Nanobody variants against a Bro-N domain-containing protein

The target is a Bro-N domain-containing protein from a Chloroflexota bacterium: MIARNHPFASIRRVSPRGGEFWYAREVAPLLDYPNIGDFWSVIKKAEQDYQNCLGHFLHIKEKVGKLGHKKHWQRDVRLSDRGLRSVVMAADSDKPIVMLSQGYYWAAQLQEGADRNKQARGEAVGESLGRVDFRGVAGFNPLRRLLAEPPASPEELESFGNVYVMLNQLYSGILFKRPEIGKAEMPPDSRFQKAEMER

The starting nanobody, numbered sequentially along its chain, is: QVQLQESGGGLVQAGGSLRLSCAASGSIESIDAMGWYRQAPGKQRELVAHSVDGSSTYYADSVKGRFTISRDNAKNTVYLQMNSLKPEDTAVYYCNARDLDESDEFDPYWGQGTQVTVSS

Nothing here comes from an assay, as all structures and binding effects are computed.

How does the starting nanobody respond to tyrosine in place of Ser30 in CDR1, with phenylalanine in place of Leu100 and glycine in place of Asp107 in CDR3?

Result: Predicted binding is about the same, so the starting design remains the incumbent, the best so far. Tyr30 rests against target Arg17, and Phe100 extends leucine's contact with target Leu58 to Phe21, Arg78, Leu79 and Ser80. This added packing may offset the loss of Asp107's salt bridge to target Arg82.

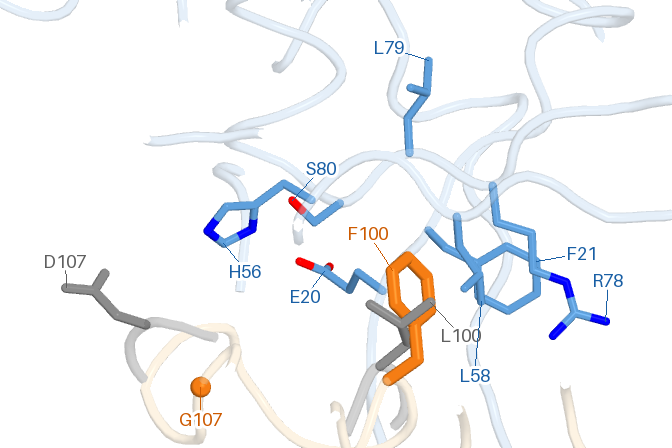
Phenylalanine in place of Leu100 and glycine in place of Asp107 near target Phe21, His56 and Leu58, with old side chains gray, new ones orange and target residues blue. In every panel, a dashed line is a polar contact in that particular model; the description keeps to bonds found in a majority of the models.

What follows from tyrosine in place of His50 and tryptophan in place of Tyr58 in CDR2, plus isoleucine in place of Phe106 in CDR3?

Result: The variant is predicted to destabilize the complex severely, and no reliable pose emerges. In the incumbent, His50 touches target Leu58 and hydrogen-bonds to the His59 backbone, while Tyr58 lies against target His59 and Arg75. Larger rings may crowd this strand, though no replacement is tested alone.

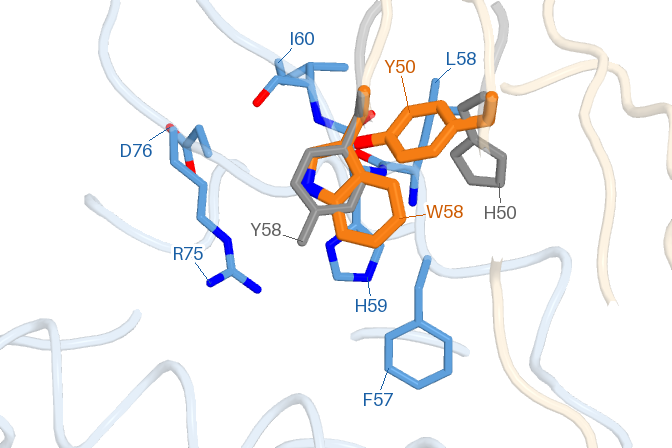
Tyrosine in place of His50 and tryptophan in place of Tyr58, overlaid on the earlier pose near target Leu58, His59 and Arg75.

What does proline in place of Asp101 in CDR3 do alone?

Result: It is predicted to diminish binding and leaves the pose uncertain. Asp101 makes side-chain and backbone hydrogen bonds to target Ser15 and a salt bridge to Arg17. Proline has neither a charge nor a backbone NH, which probably explains the cost.

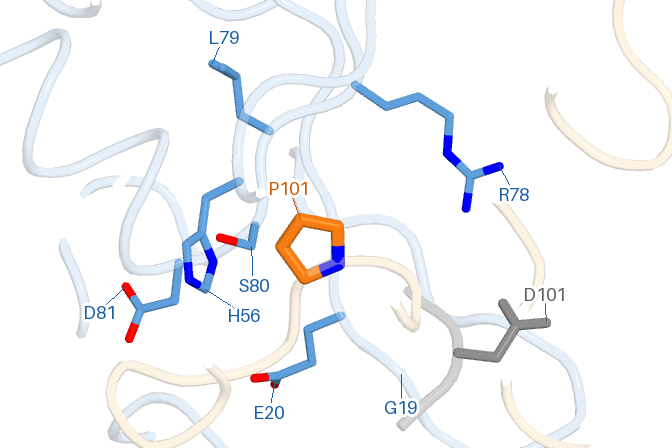
Proline in place of Asp101, overlaid on the earlier pose near target Gly19, Glu20 and Arg78.

How does a variant fare with valine in place of Ala33 in CDR1, and lysine in place of Arg98 and glycine in place of Asp104 in CDR3?

Result: The replacements are predicted to diminish binding sharply, with no dependable pose. Arg98 only grazes the target and Asp104 has no steady contact. Ala33 sits against target Leu58, making valine's extra bulk a suspect.

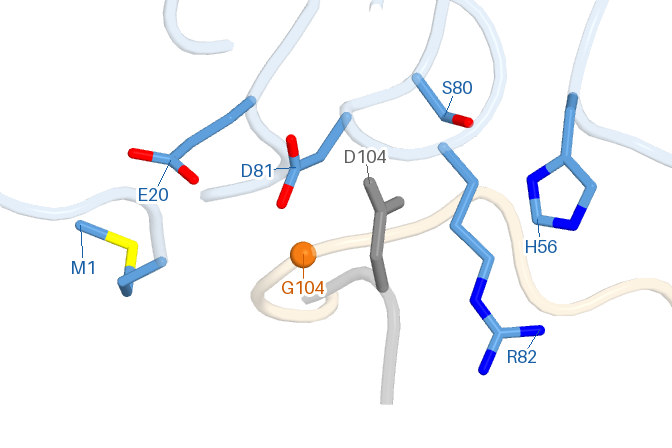
Glycine in place of Asp104, near target His56, Ser80 and Arg82.

What happens with proline in place of Thr57 in CDR2 and proline in place of Glu102 in CDR3?

Result: The pair is predicted to stabilize the complex, and this variant becomes the incumbent. Pro102 settles against target Gly19, which glutamate only brushed, while position 57 still just skims target Lys61. The nanobody loses Gln44's contacts with target Gln48 and Asp99's salt bridge to target Arg17, so the gain may owe something to proline stiffening the loops.

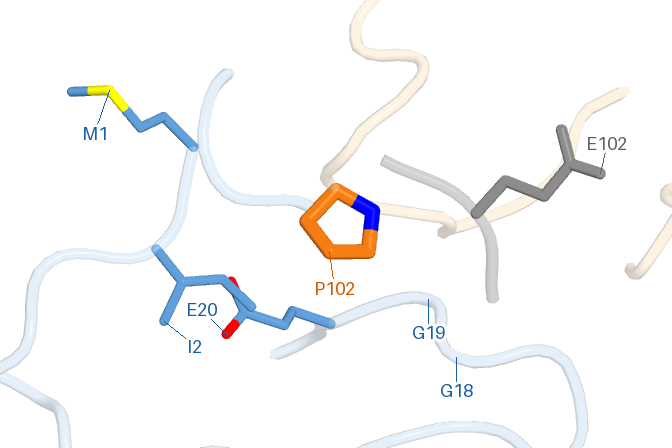
Proline in place of Glu102 near target Gly19, with the old binder overlaid on the new pose.

What does proline in place of Asp101 do in this new background?

Result: Predicted binding is essentially unchanged, and the incumbent stays. Asp101 now only brushes target residues 17 to 20, so there seems little to lose. Pro101 lies against target Ser15, Gly19 and Phe21, and the nanobody's Gln44 regains its hydrogen bond to the target Gln48 backbone.

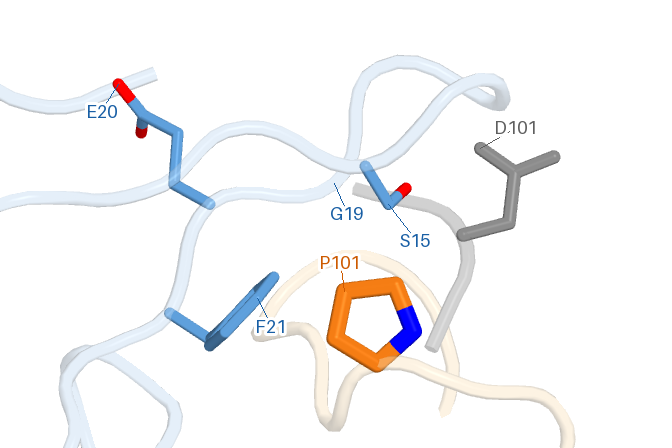
Proline in place of Asp101 near target Ser15, Gly19 and Phe21, with the old binder overlaid on the new pose.

What comes of leucine in place of Ser30, with alanine in place of Ser56 and methionine in place of Pro57 in CDR2?

Result: This variant is predicted to destabilize the complex. Met57 reaches target Ile60 and Lys61, but Ala56 loses serine's backbone pairing with target Lys61 and its contact with Trp73. The nanobody's Val52 and Ser55 also lose contacts along that strand, suggesting that CDR2 has shifted. Position 30 remains marginal.

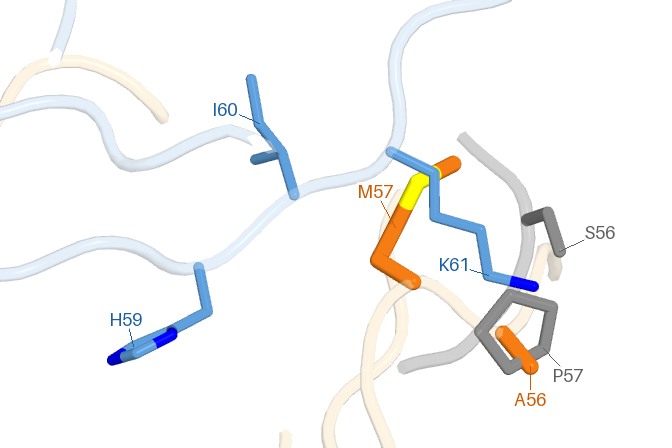
Alanine in place of Ser56 and methionine in place of Pro57 near target Ile60 and Lys61, with the old binder overlaid on the new pose.

What is the effect of valine in place of Ala33 by itself?

Result: It is predicted to diminish binding greatly, and the pose becomes unreliable. Alanine's methyl group meets target Leu58, apparently with no room for a branched side chain. This could also account for the earlier variant carrying Val33.

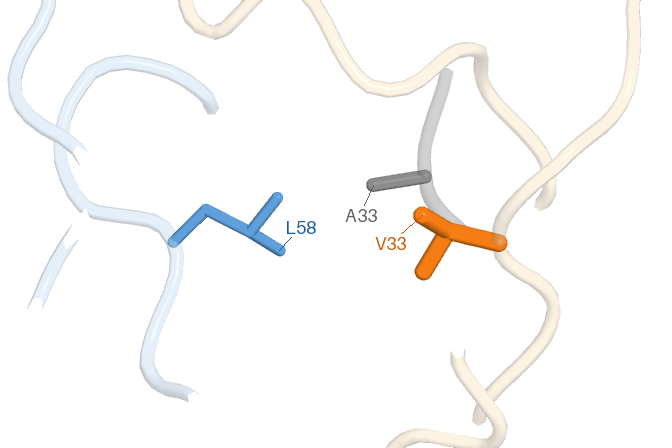
Valine in place of Ala33, beside target Leu58.

And phenylalanine in place of Ala33?

Result: This too is predicted to destabilize the complex severely, with no credible pose. Both larger hydrophobic residues fare badly opposite target Leu58, which points to a size limit.

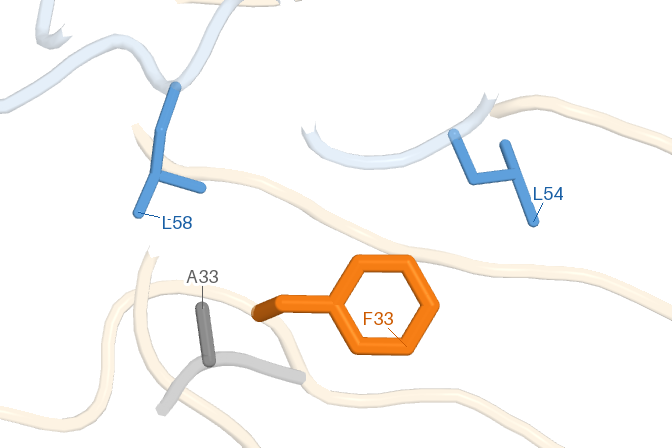
Phenylalanine in place of Ala33, near target Leu54 and Leu58.

What about threonine in place of Asp32 in CDR1 and arginine in place of Tyr58?

Result: Together they are predicted to diminish binding steeply, leaving no trustworthy pose. Threonine cannot keep Asp32's salt bridge to target Arg17. Tyr58 covers target His59, Ile60, Lys61 and Arg75, a positively charged patch that may repel arginine. Either change could be responsible.

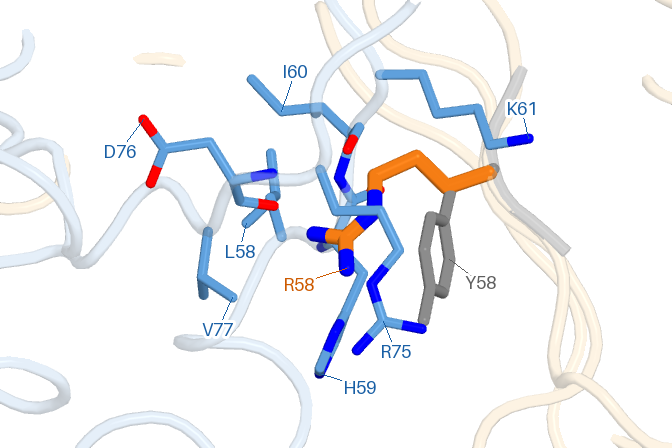
Arginine in place of Tyr58, overlaid on the earlier pose near target His59, Lys61 and Arg75.

How does phenylalanine in place of Glu29 in CDR1 compare?

Result: The replacement is predicted to boost binding and is carried forward. Glu29's backbone hydrogen-bonds to target Arg17, whereas Phe29 has no steady target contact, so the contacts do not explain the gain.

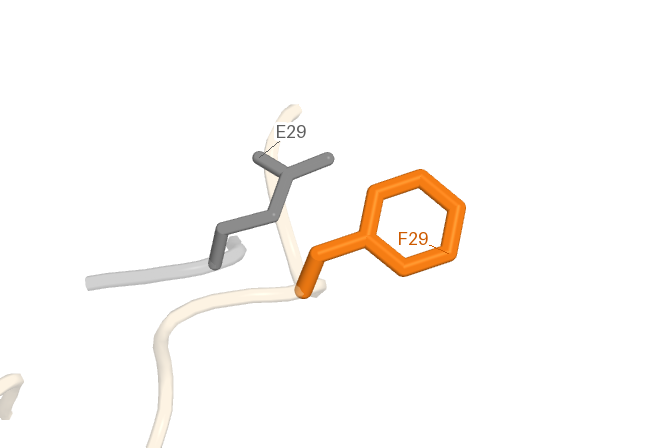
Phenylalanine in place of Glu29, with no target residue close enough to draw.

What follows from leucine in place of Ile31 in CDR1, threonine in place of Ser56 and leucine in place of Phe106?

Result: The set is predicted to diminish binding. Thr56 touches target Lys61 and Trp73 but lacks serine's backbone hydrogen bond to Lys61, a plausible cause. Position 31 makes no steady contact either way, and position 106 stays marginal near target His56.

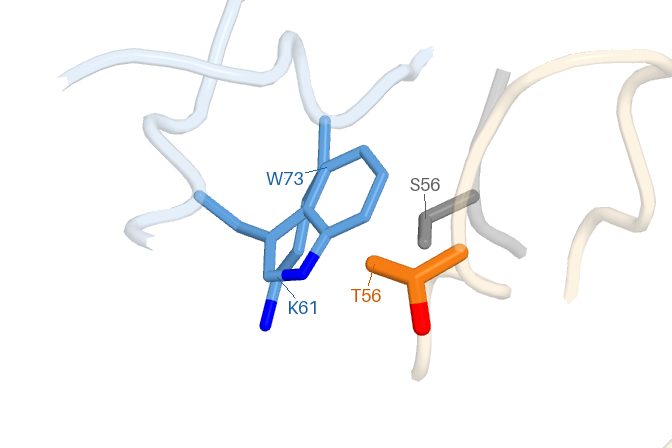
Threonine in place of Ser56, near target Lys61 and Trp73.

How does the complex take histidine in place of Ser30, asparagine in place of Asp101 and tryptophan in place of Phe106?

Result: The combination is predicted to destabilize it greatly, and no convincing pose is found. In this incumbent, Asp101 lies against target Arg17 and hydrogen-bonds to the Gly19 backbone, while the other two residues only graze the target. Lost charge or added bulk might be the cause.

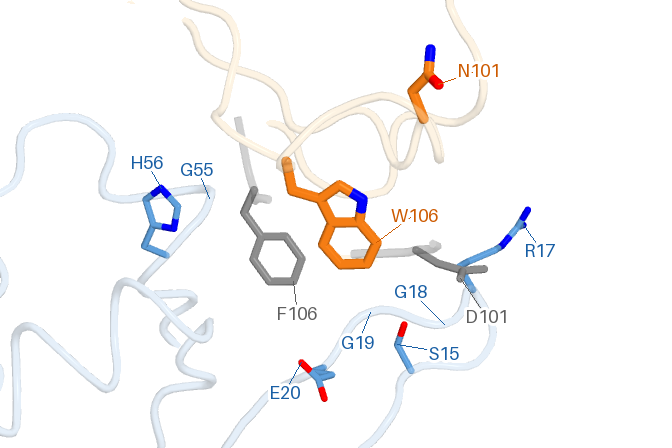
Asparagine in place of Asp101 and tryptophan in place of Phe106, near target Arg17, Gly19 and His56.

What does proline in place of Asp101 do with Phe29 present?

Result: Here it is predicted to diminish binding. Pro101 meets target Ser15 and Phe21 but gives up aspartate's contacts with Arg17 and Gly19. Gains elsewhere, including a hydrogen bond from the nanobody's Ser30 to target Arg17, apparently fall short of compensating.

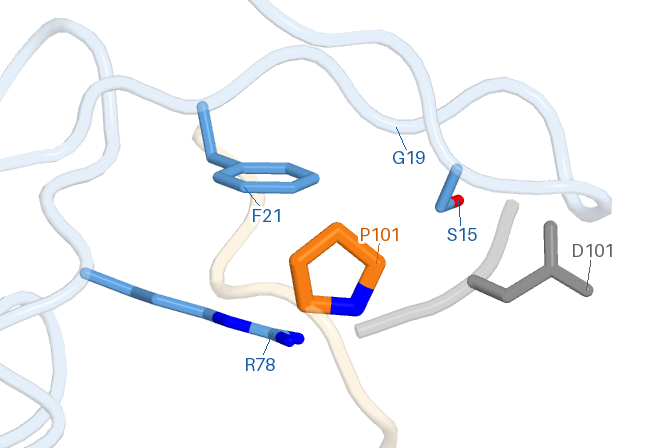
Proline in place of Asp101 near target Ser15, Gly19 and Phe21, with the old binder overlaid on the new pose.

What if proline in place of Asp101 comes with alanine in place of Ser55 in CDR2 and glycine in place of Asp104?

Result: The trio is predicted to boost binding and becomes the incumbent. Position 55 trades a hydrogen bond to the target Lys61 backbone for hydrophobic contact with Ile60. Neither Pro101 nor Gly104 touches the target steadily. Target Arg17 exchanges its salt bridge with the nanobody's Asp32 for one with Asp53 and gains a hydrogen bond from Ser30. Since Pro101 alone is unfavorable, its companions seem to make the difference, separately or together.

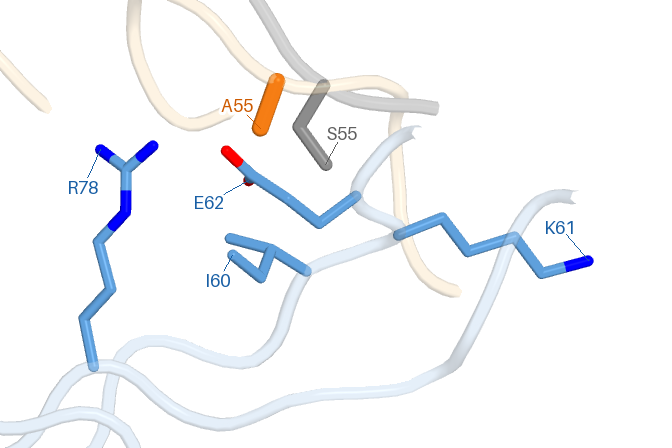
Alanine in place of Ser55, near target Ile60 and Lys61.

What comes of phenylalanine in place of Ala55, with glutamate in place of Asp99 and valine in place of Asp107 in CDR3?

Result: These replacements are predicted to destabilize the complex severely, and the pose is unresolved. Valine removes Asp107's salt bridge to target Arg82, and phenylalanine adds bulk beside target Ile60. Asp99 has no steady contact to lose.

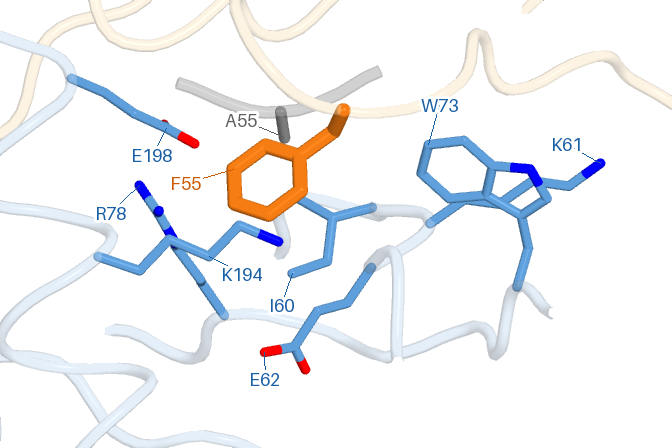
Phenylalanine in place of Ala55, near target Ile60, Glu62 and Trp73.

What if phenylalanine in place of Ala55 and glutamate in place of Asp99 come with glutamate in place of Asp32?

Result: The variant is predicted to diminish binding, though it keeps a pose. Phe55 reaches target Ile60 and Glu62, but Glu32 leaves target Arg17, and the nanobody's Asp53 loses its salt bridge there. Its His50 and Tyr58 also lose some packing. The milder decline hints that Val107 contributes to the previous result.

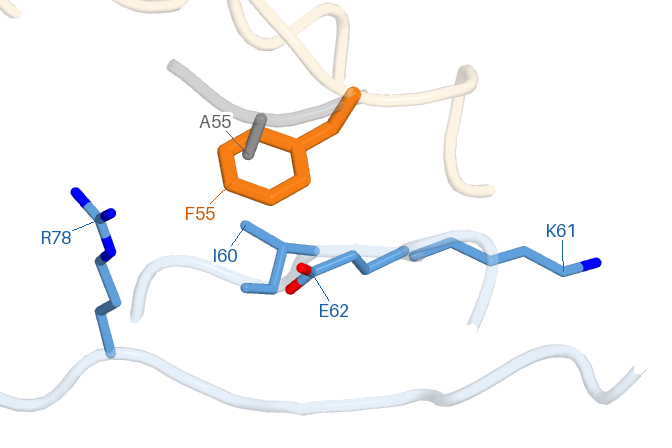
Phenylalanine in place of Ala55, near target Ile60 and Glu62.

How does glutamate in place of Asp32 fare alongside valine in place of Ala33?

Result: The pair is predicted to diminish binding sharply, without a reliable pose. Asp32's contact with target Arg17 may suffer, but likely crowding of target Leu58 by Val33 could be enough.

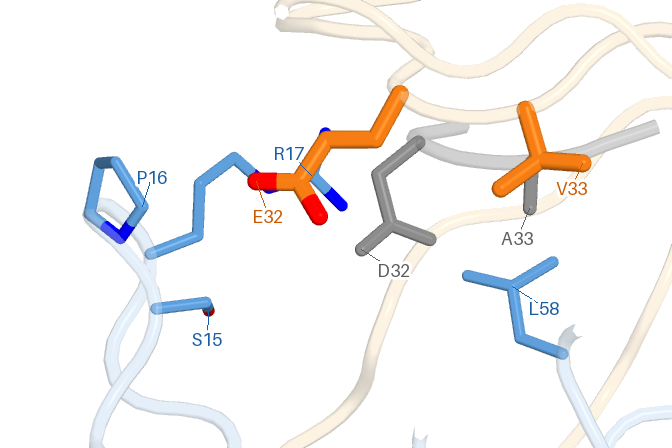
Glutamate in place of Asp32 and valine in place of Ala33, near target Arg17 and Leu58.

The best design overall carries Phe29, Ala55, Pro57, Pro101, Pro102 and Gly104. It is predicted to bind far better than the starting nanobody, with moderate confidence in the interface: QVQLQESGGGLVQAGGSLRLSCAASGSIFSIDAMGWYRQAPGKQRELVAHSVDGASPYYADSVKGRFTISRDNAKNTVYLQMNSLKPEDTAVYYCNARDLPPSGEFDPYWGQGTQVTVSS

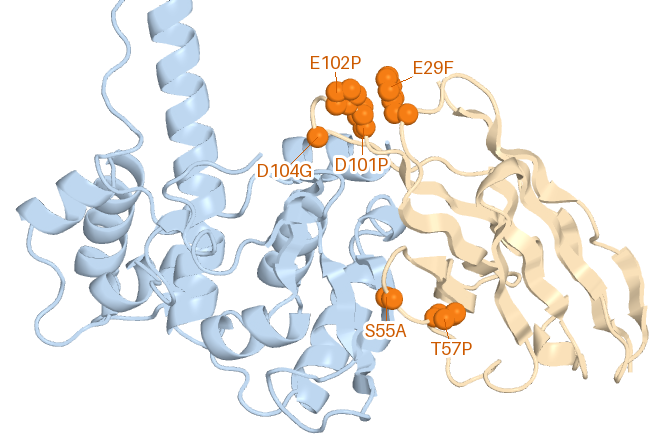
The final complex, with the target pale blue, the binder pale orange and side chains that differ from the start as orange spheres.

The predictions favor a close fit along the target strand from Leu58 to Lys61. On the nanobody, that means a small Ala33, nonpolar Val52 and Ala55, His50 for its hydrogen bond, Ser56 for backbone pairing and an aromatic Tyr58. Framework Tyr37, Arg45 and Trp110 surround target Leu54, though they are never varied. Acidic Asp53 and Asp107 complement target Arg17 and Arg82. Prolines at nanobody positions 57 and 102 are favored as a pair, as is Phe29, while Pro101 depends on its background.

The clearest thing to avoid is bulk at nanobody position 33. Variants that alter Asp32, His50, Ser56 or Tyr58 are also predicted to bind less well, although each carries other replacements that may share the blame.